The target is a transcriptional repressor from Bacillota.

Target sequence: MDTIVKKLRDAGLKVTPQRLAIYKMLLSTKGHPTADEICRTVKESIPGLSFNTVYKTLLSLEEKGLVQRLDVGQDCDRFDANTRSHVHLVCLNCGKVSDFGDDTPACVADLTGRIKRESDWDIRTASFAAYGYCPECRGTGGTELTPGASRA

Starting minibinder sequence: GPPPETLEDYYEQTKKELDKYFDKLGYSDSDKETLKEIFIALLKYTIDSEDPEAKKEYDDLIEKAEKEGGLPRSEYEKILKEAYQALFGEQ

Structure prediction before any mutation:
Amino acid sequence: MDTIVKKLRDAGLKVTPQRLAIYKMLLSTKGHPTADEICRTVKESIPGLSFNTVYKTLLSLEEKGLVQRLDVGQDCDRFDANTRSHVHLVCLNCGKVSDFGDDTPACVADLTGRIKRESDWDIRTASFAAYGYCPECRGTGGTELTPGASRA
Amino acid sequence: GPPPETLEDYYEQTKKELDKYFDKLGYSDSDKETLKEIFIALLKYTIDSEDPEAKKEYDDLIEKAEKEGGLPRSEYEKILKEAYQALFGEQ
């Protein structure tokens, strides 16, 4: 917790309970919650919390580089305290967003390095998304069967 | 004041701000100490909402204050909400 206080302070943000609670939640989760999901998680403990306050808090954290907004083609933005380059897996049936591997898999680093060298762009960050069907949706009646599916 | 370096610094700075806030509103010293204690418990619950002991401590303190202070829980919650907005309200 003292690390979170230090990160907010070092970013030049006033330390407030909503910033601490939201940032702590995002650091502790492997999920990629929407602002609405974040609001529902923290609203019982924060007096008078509004969705607008949650969203403004997320934008301030993003502006300071403490969180990243993920645009994976869904209805609303998702947020991630892991701001390093990494890979997301997006389920076309249920919308689940998962991480592939640990922070910045070697293949992402290699591809990003190649893009920098070959494009001559100043690449600041990169993220990759693969779209398909999660294990829960793939084999349990959500989609077309693969060859030989349903054998066990 | 100076930015807090630790969570403990944050709580201590908040207590000082609350003391000034409640003084301006004319609360007695006894009422101020009760309200500050409950407010800090609320902050701990806010910051560590997954800790069931943080929620329990907050609930226990507000129930104790209700029994001893004679105000209903909803009035304590209103006072805490107004203090929260005064200290931490965003634009």
């Amino acid at each position: 917790m003292d690390t979170i206080v230090k990160k907010l302070r070092d970013a030049g943000l006033k330390v407030t309970p909503q910033r601490l609670a939201i940032y702590k939640m995002l650091l502790s989760t492997k999920g990629h919650p929407t602002a609405d999901e974040i609001c529902r998680t923290v609203k019982e403990s924060i007096p008078g919390l509004s969705f607008n306050t949650v969203y403004k808090t997320l934008l301030s954290l993003e502006e300071k580089g403490l969180v990243q907004r993920l645009d994976v083609g869904q209805d609303c933005d998702r947020f991630d305290a892991n701001t390093r380059s990494h890979v997301h897996l997006v389920c076309l049936n249920c919308g689940k967003v998962s991480d592939f591997g640990d922070d910045t898999p070697a293949c992402v680093a290699d591809l990003t390095g190649r893009i920098k060298r070959e494009s001559d762009w100043d690449i600041r960050t990169a993220s990759f998304a693969a779209y398909g069907y999660c294990p829960e949706c793939r084999g349990t009646g959500g989609t077309e069967l693969t060859p030989g599916a349903s054998r066990a | 004041g100076p930015p807090p370096e630790t969570l403990e610094d944050y709580y201590e700075q908040t207590k000082k701000e609350l003391d000034k806030y409640f003084d301006k509103l004319g609360y007695s010293d006894s009422d101020k100490e009760t309200l500050k204690e409950i407010f800090i418990a609320l902050l701990k619950y806010t910051i560590d909402s997954e800790d069931p002991e943080a929620k329990k401590e907050y609930d226990d303190l507000i129930e104790k204050a209700e029994k001893e202070g004679g105000l209903p829980r909803s009035e304590y919650e209103k006072i805490l909400k107004e203090a929260y907005q005064a200290l931490f309200g965003e634009q």

Every structure and binding outcome described here is a computational prediction, not a measurement.

## Aspartate at position 42

Does L42D make the binder hold its target more tightly or more loosely than the starting design? More loosely, according to the prediction.

L42, in the binder's second helix, rests against target P47. With aspartate there, the binder can no longer be placed on the target with confidence. A short, charged side chain is probably a poor partner for proline's nonpolar ring. The starting design remains the current lead.

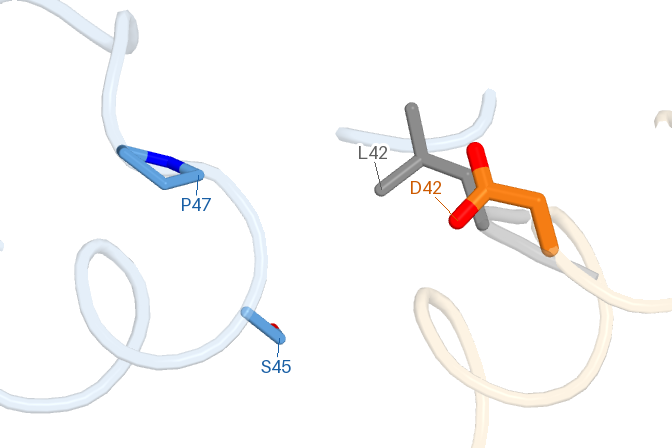
L42D beside target S45 and P47, with the old side chain in gray, the new one in orange and target residues in blue. Only one of the repeated predictions is pictured each time, with dashes for its possible hydrogen bonds; only those that persist from model to model count as bonds in the text.

## Glutamate at 48, arginine at 84

Would you rate D48E+Y84R as positive, negative or null for predicted affinity? Negative, most likely.

In the current lead, loop residue D48 forms a salt bridge with target K24. Y84, in the fourth helix, lies against target P17, I46 and P47 and hydrogen-bonds to Q18. The new design has no reliable modelled pose and is set aside. Putting a charge on that nonpolar patch is a plausible cause, but the replacements cannot be judged separately.

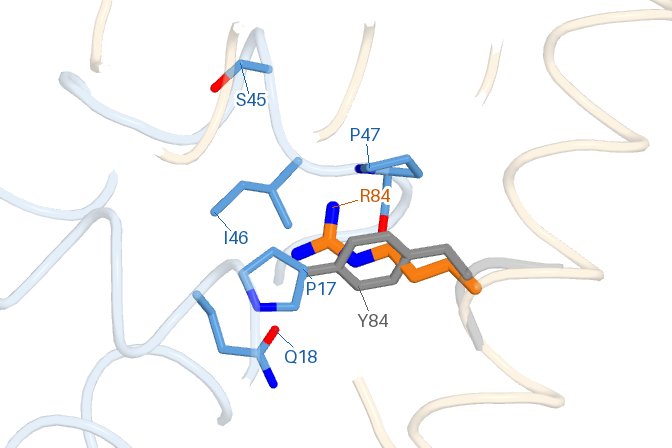
Y84R, overlaid on the earlier design's pose, with target P17, Q18, S45, I46 and P47.

## Tryptophan at 45, phenylalanine at 84

Does Y45W+Y84F help or hurt? It is predicted to help.

In the second helix, Y45 touches target S45, and the larger W45 reaches E44 as well. F84 gives up the hydrogen bond to target Q18 but stays against P17, I46 and P47, suggesting that the ring matters more than the hydroxyl. Binder S49 also gains contact with target V42 and a hydrogen bond to S45. Neither replacement can take sole credit, and both go into the current lead.

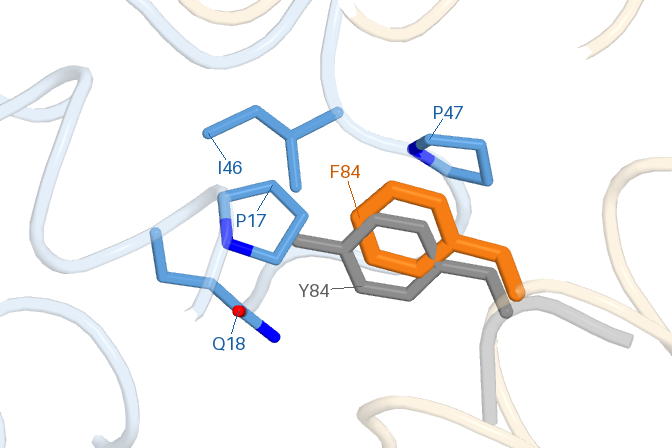
Y84F among target P17, Q18, I46 and P47.

## Phenylalanine at position 6

What is the computed effect of T6F on binding? Negative.

T6, in the binder's opening loop, sits against target D2, whereas phenylalanine meets target V5 and K6. Some polar contacts appear elsewhere, but binder P3, P4 and L7 lose their packing against target R9, V15 and V5, respectively. The bulky ring seems to unseat its neighbours, and T6 stays.

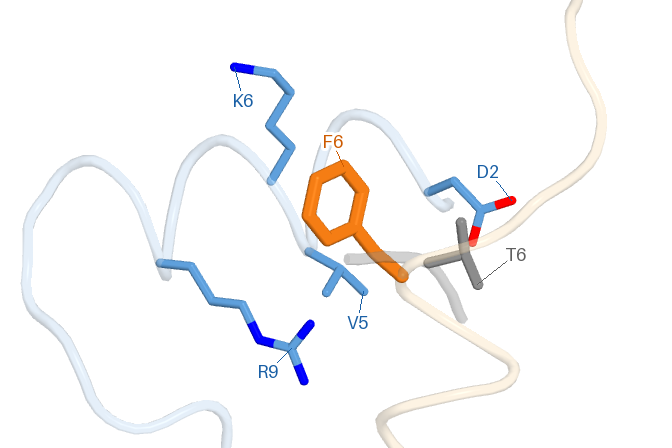
T6F near target D2, V5, K6 and R9.

## Aspartate at 50, lysine at 63

Is binding tighter or looser with E50D+E63K? Neither: the design is expected to bind about as well as the current lead.

Shortening loop residue E50 removes its contact with target T41, while position 63, in the third helix, has no lasting target contact either way. Binder S49 also lets go of target V42 and S45, so this edge of the interface appears forgiving. Neither replacement is kept.

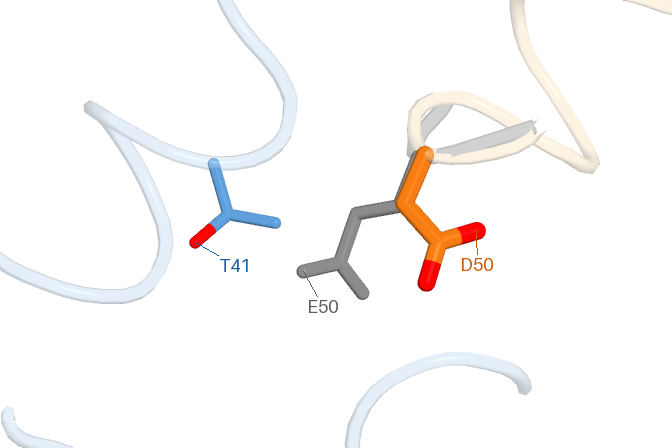
E50D next to target T41.

## Valine at position 7

How does L7V rate for predicted affinity: positive, negative or null? Most likely null.

L7, in the first helix, touches target M1 and V5, and its backbone hydrogen-bonds to D2. Valine no longer reaches V5 but preserves the rest of these contacts. A smaller hydrophobic side chain apparently suffices, though the current lead keeps leucine.

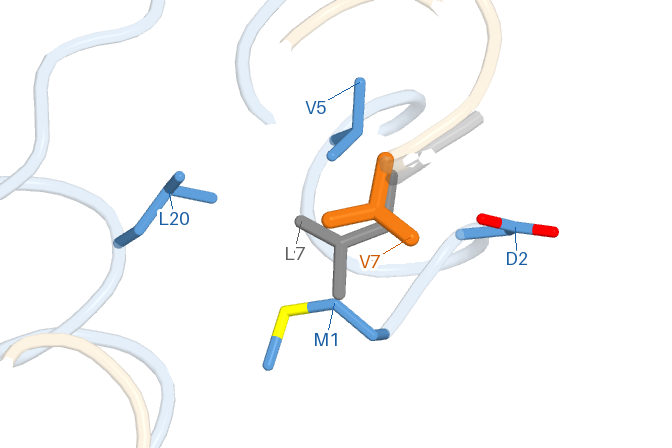
L7V with target M1, D2, V5 and L20.

## Aspartate at 8, glycine at 88

Does E8D+F88G help binding or hurt it? In the model, it hurts.

E8, in the first helix, only grazes target D2, and D8 makes no stable contact. F88, in the fourth helix, presses against target P17 and makes a backbone hydrogen bond to Q18, whereas glycine merely brushes target K14. Losing the ring, and perhaps loosening the helix, is the likelier explanation, although F88G is not tested alone. Both replacements are dropped.

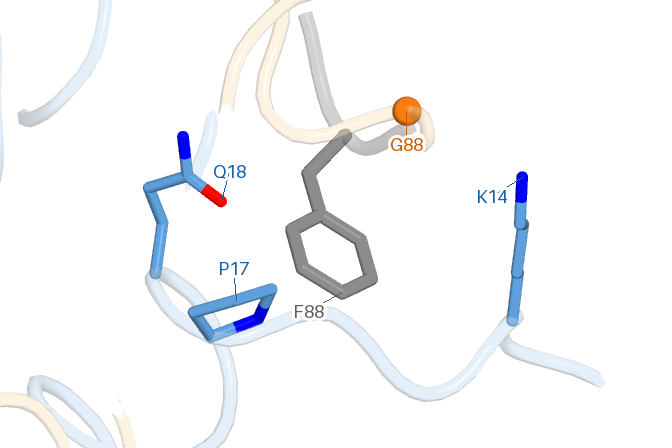
F88G beside target K14, P17 and Q18.

## Arginine at position 5

What verdict describes the predicted effect of E5R? Neutral.

E5, in the opening loop, skims target D2, V5 and R9, and arginine makes only glancing contact with V5 and R9. The position is probably too loosely engaged for a charge reversal to matter. The current lead is unchanged.

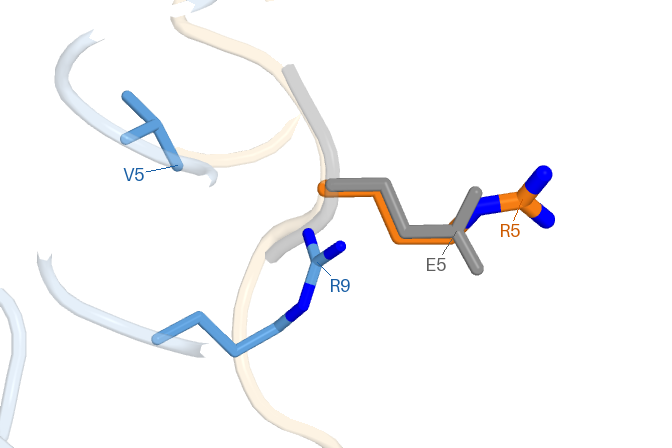
E5R near target V5 and R9.

## Phenylalanine at position 10

Does the Y10F design bind more tightly or more loosely than the current lead? Far more tightly, the prediction says.

From the first helix, either ring nestles against target V15, P17 and L20. Elsewhere, binder F88 regains contact with target T16, while binder S49 loses its hydrogen bond to target S45. These shifts hardly explain so large a gain. One possibility is that this nonpolar patch prefers a ring without a hydroxyl, which is costly to pull out of water. Y10F joins the current lead.

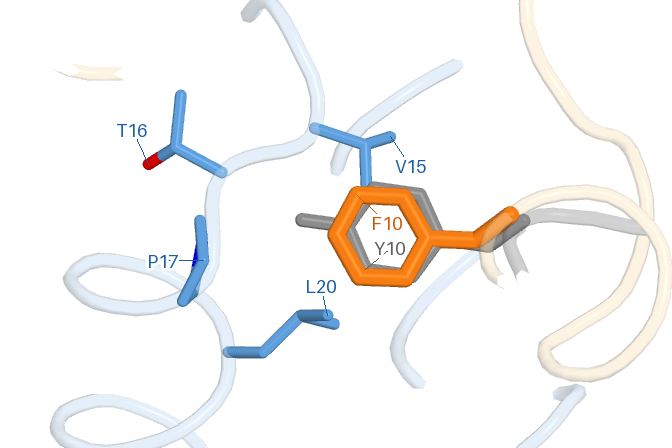
Y10F against target V15, T16, P17 and L20.

## Tyrosines at 10 and 47

Should F10Y+I47Y count as positive, negative or null for computed affinity? Probably null.

The restored Y10 touches target V15 and L20 but not P17. In the second helix, I47 lies against target M1 and L20, while Y47 meets target I4 and K24 and makes a backbone hydrogen bond to K24. Since Y10F alone brings a large predicted gain, I47Y may be offsetting its reversal, but no design isolates that effect. The current lead retains F10 and I47.

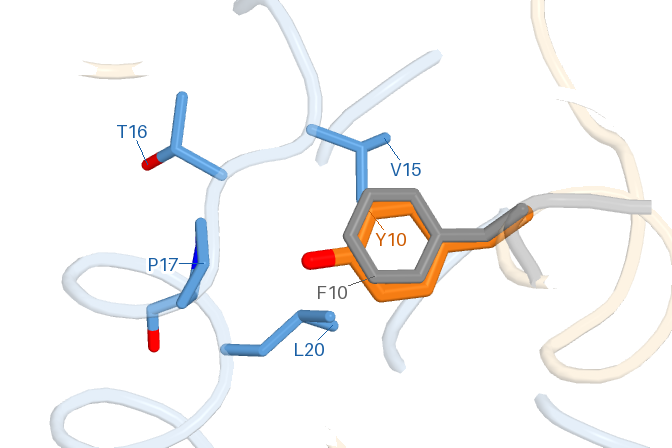
F10Y with target V15, T16, P17 and L20.

## Isoleucine at position 81

Does K81I help or hurt? Neither, as modelled.

Lysine and isoleucine both lean on target P47 from the fourth helix. Lysine's hydrocarbon stem presumably already supplies the nonpolar surface that isoleucine offers. K81 stays.

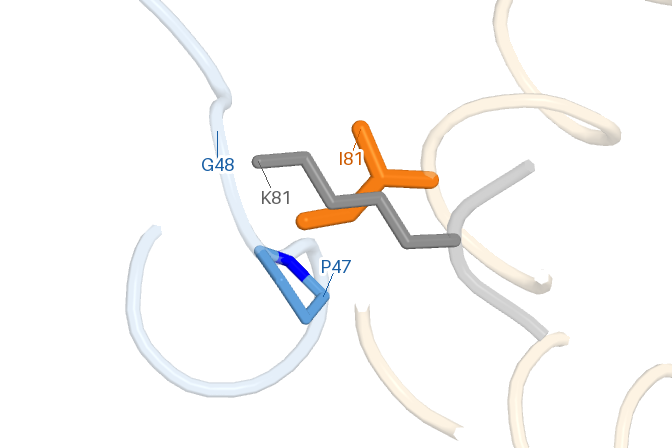
K81I beside target P47 and G48.

## Isoleucine at position 46

What does T46I do to predicted binding? The effect is positive.

Binder T46, in the second helix, contacts target P17 and I46 and hydrogen-bonds to the backbone of target S45. Isoleucine cannot make that bond, but it packs against S45 and keeps the other partners. Binder S49 also recovers its hydrogen bond to target S45. Added hydrophobic surface seems worth more here than threonine's hydroxyl, and T46I enters the current lead.

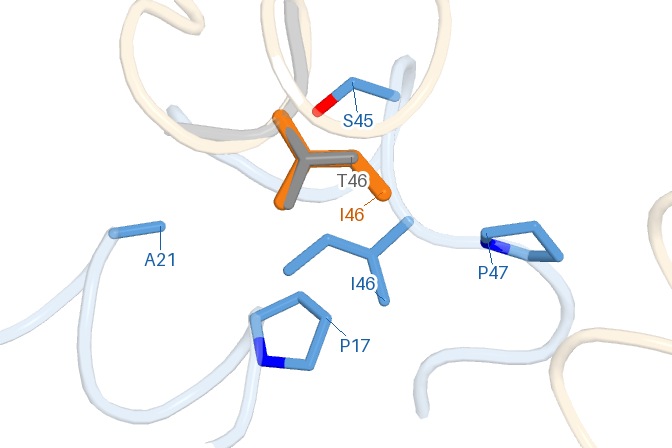
Binder replacement T46I among target P17, A21, S45, I46 and P47.

## Isoleucine at position 49

Will S49I tighten or loosen the binder's hold? Neither: predicted binding is about the same.

Loop residue S49 touches target V42 and hydrogen-bonds to S45, and isoleucine keeps only the V42 contact. Nearby, binder I47 gains a backbone hydrogen bond to target K24, while binder E50 leaves target T41. The gains and losses may simply cancel. Serine is retained.

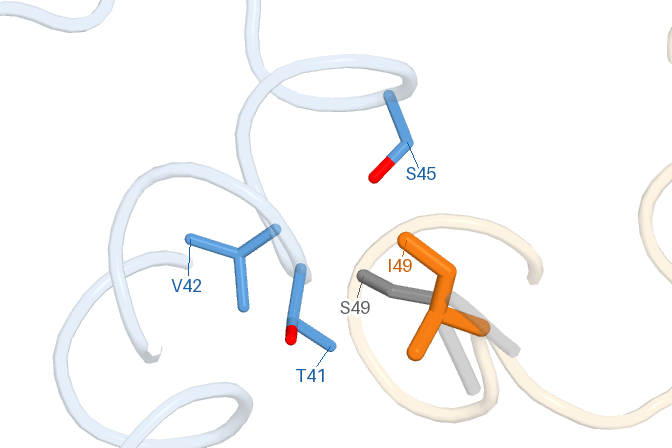
S49I near target T41, V42 and S45.

## Phenylalanine at 4, asparagine at 7

Is P4F+L7N positive, negative or null for expected affinity? Most likely negative.

In the opening loop, F4 keeps proline's contacts with target V5 and V15 and reaches R9, which binder P3 now leaves. N7 loses leucine's packing against target M1 and its backbone hydrogen bond to D2, and scarcely reaches V5. Since valine is tolerated at position 7, asparagine's polarity is a reasonable suspect, though losing the rigid proline could also contribute. Neither replacement is carried forward.

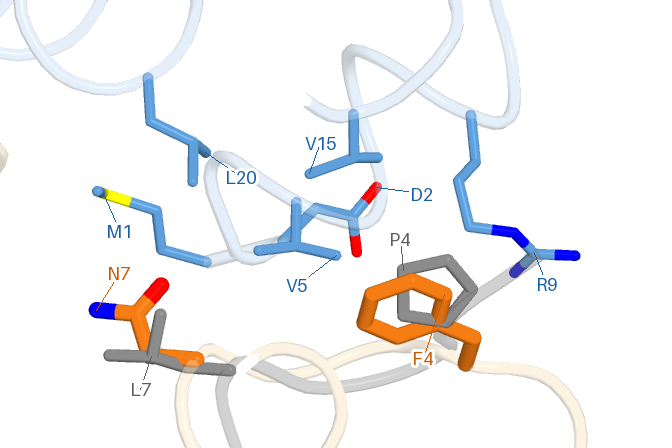
P4F+L7N with target M1, D2, V5, R9, V15 and L20.

## Serine at position 6

Is T6S a help or a hindrance? Neither, in the prediction.

Threonine rests against target D2, while serine only brushes D2 and V5. That contact therefore seems dispensable, which points to bulk as the trouble with T6F. The current lead keeps T6.

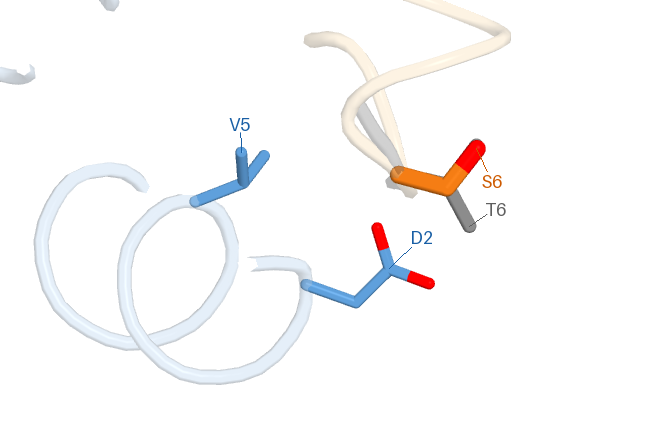
T6S beside target D2 and V5.

## What the target wants

The best design overall carries Y10F+Y45W+T46I+Y84F. It is predicted to bind far better than the starting design, and its interface is modelled with confidence.

Final sequence: GPPPETLEDFYEQTKKELDKYFDKLGYSDSDKETLKEIFIALLKWIIDSEDPEAKKEYDDLIEKAEKEGGLPRSEYEKILKEAFQALFGEQ

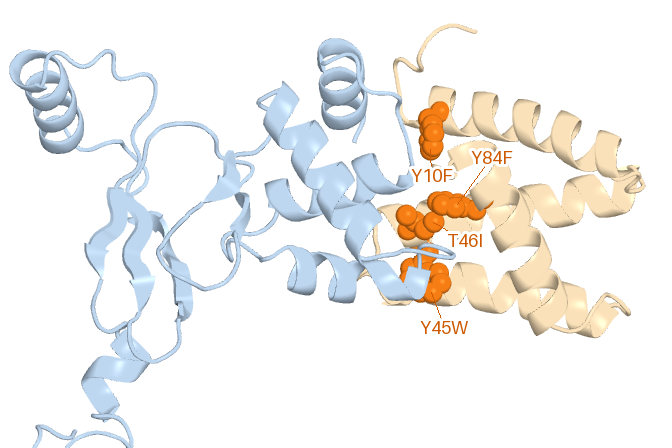
The final complex, with the target in pale blue, the binder in pale orange and side chains that differ from the start as orange spheres.

The predictions favor a hydrophobic cluster around target P17. Binder F10 covers target V15, P17 and L20, while binder I46 and F84 span target P17 and I46, and binder L43 and F88 complete the cluster. Phenylalanine at 10 and isoleucine at 46 have the clearest support, since each improves predicted binding alone. W45, against target E44 and S45, and F84 are supported only as a pair.

Around that core, the predictions favor leucine at binder position 42 against target P47, leucine or valine at 7 against target M1, and a small side chain at 6. Binder positions 5, 49, 50, 63 and 81 tolerate the replacements tried.

The predictions argue against aspartate at 42 and a bulky ring at 6. They also caution against arginine at 84, glycine at 88 and asparagine at 7, though each of those is seen only alongside another replacement.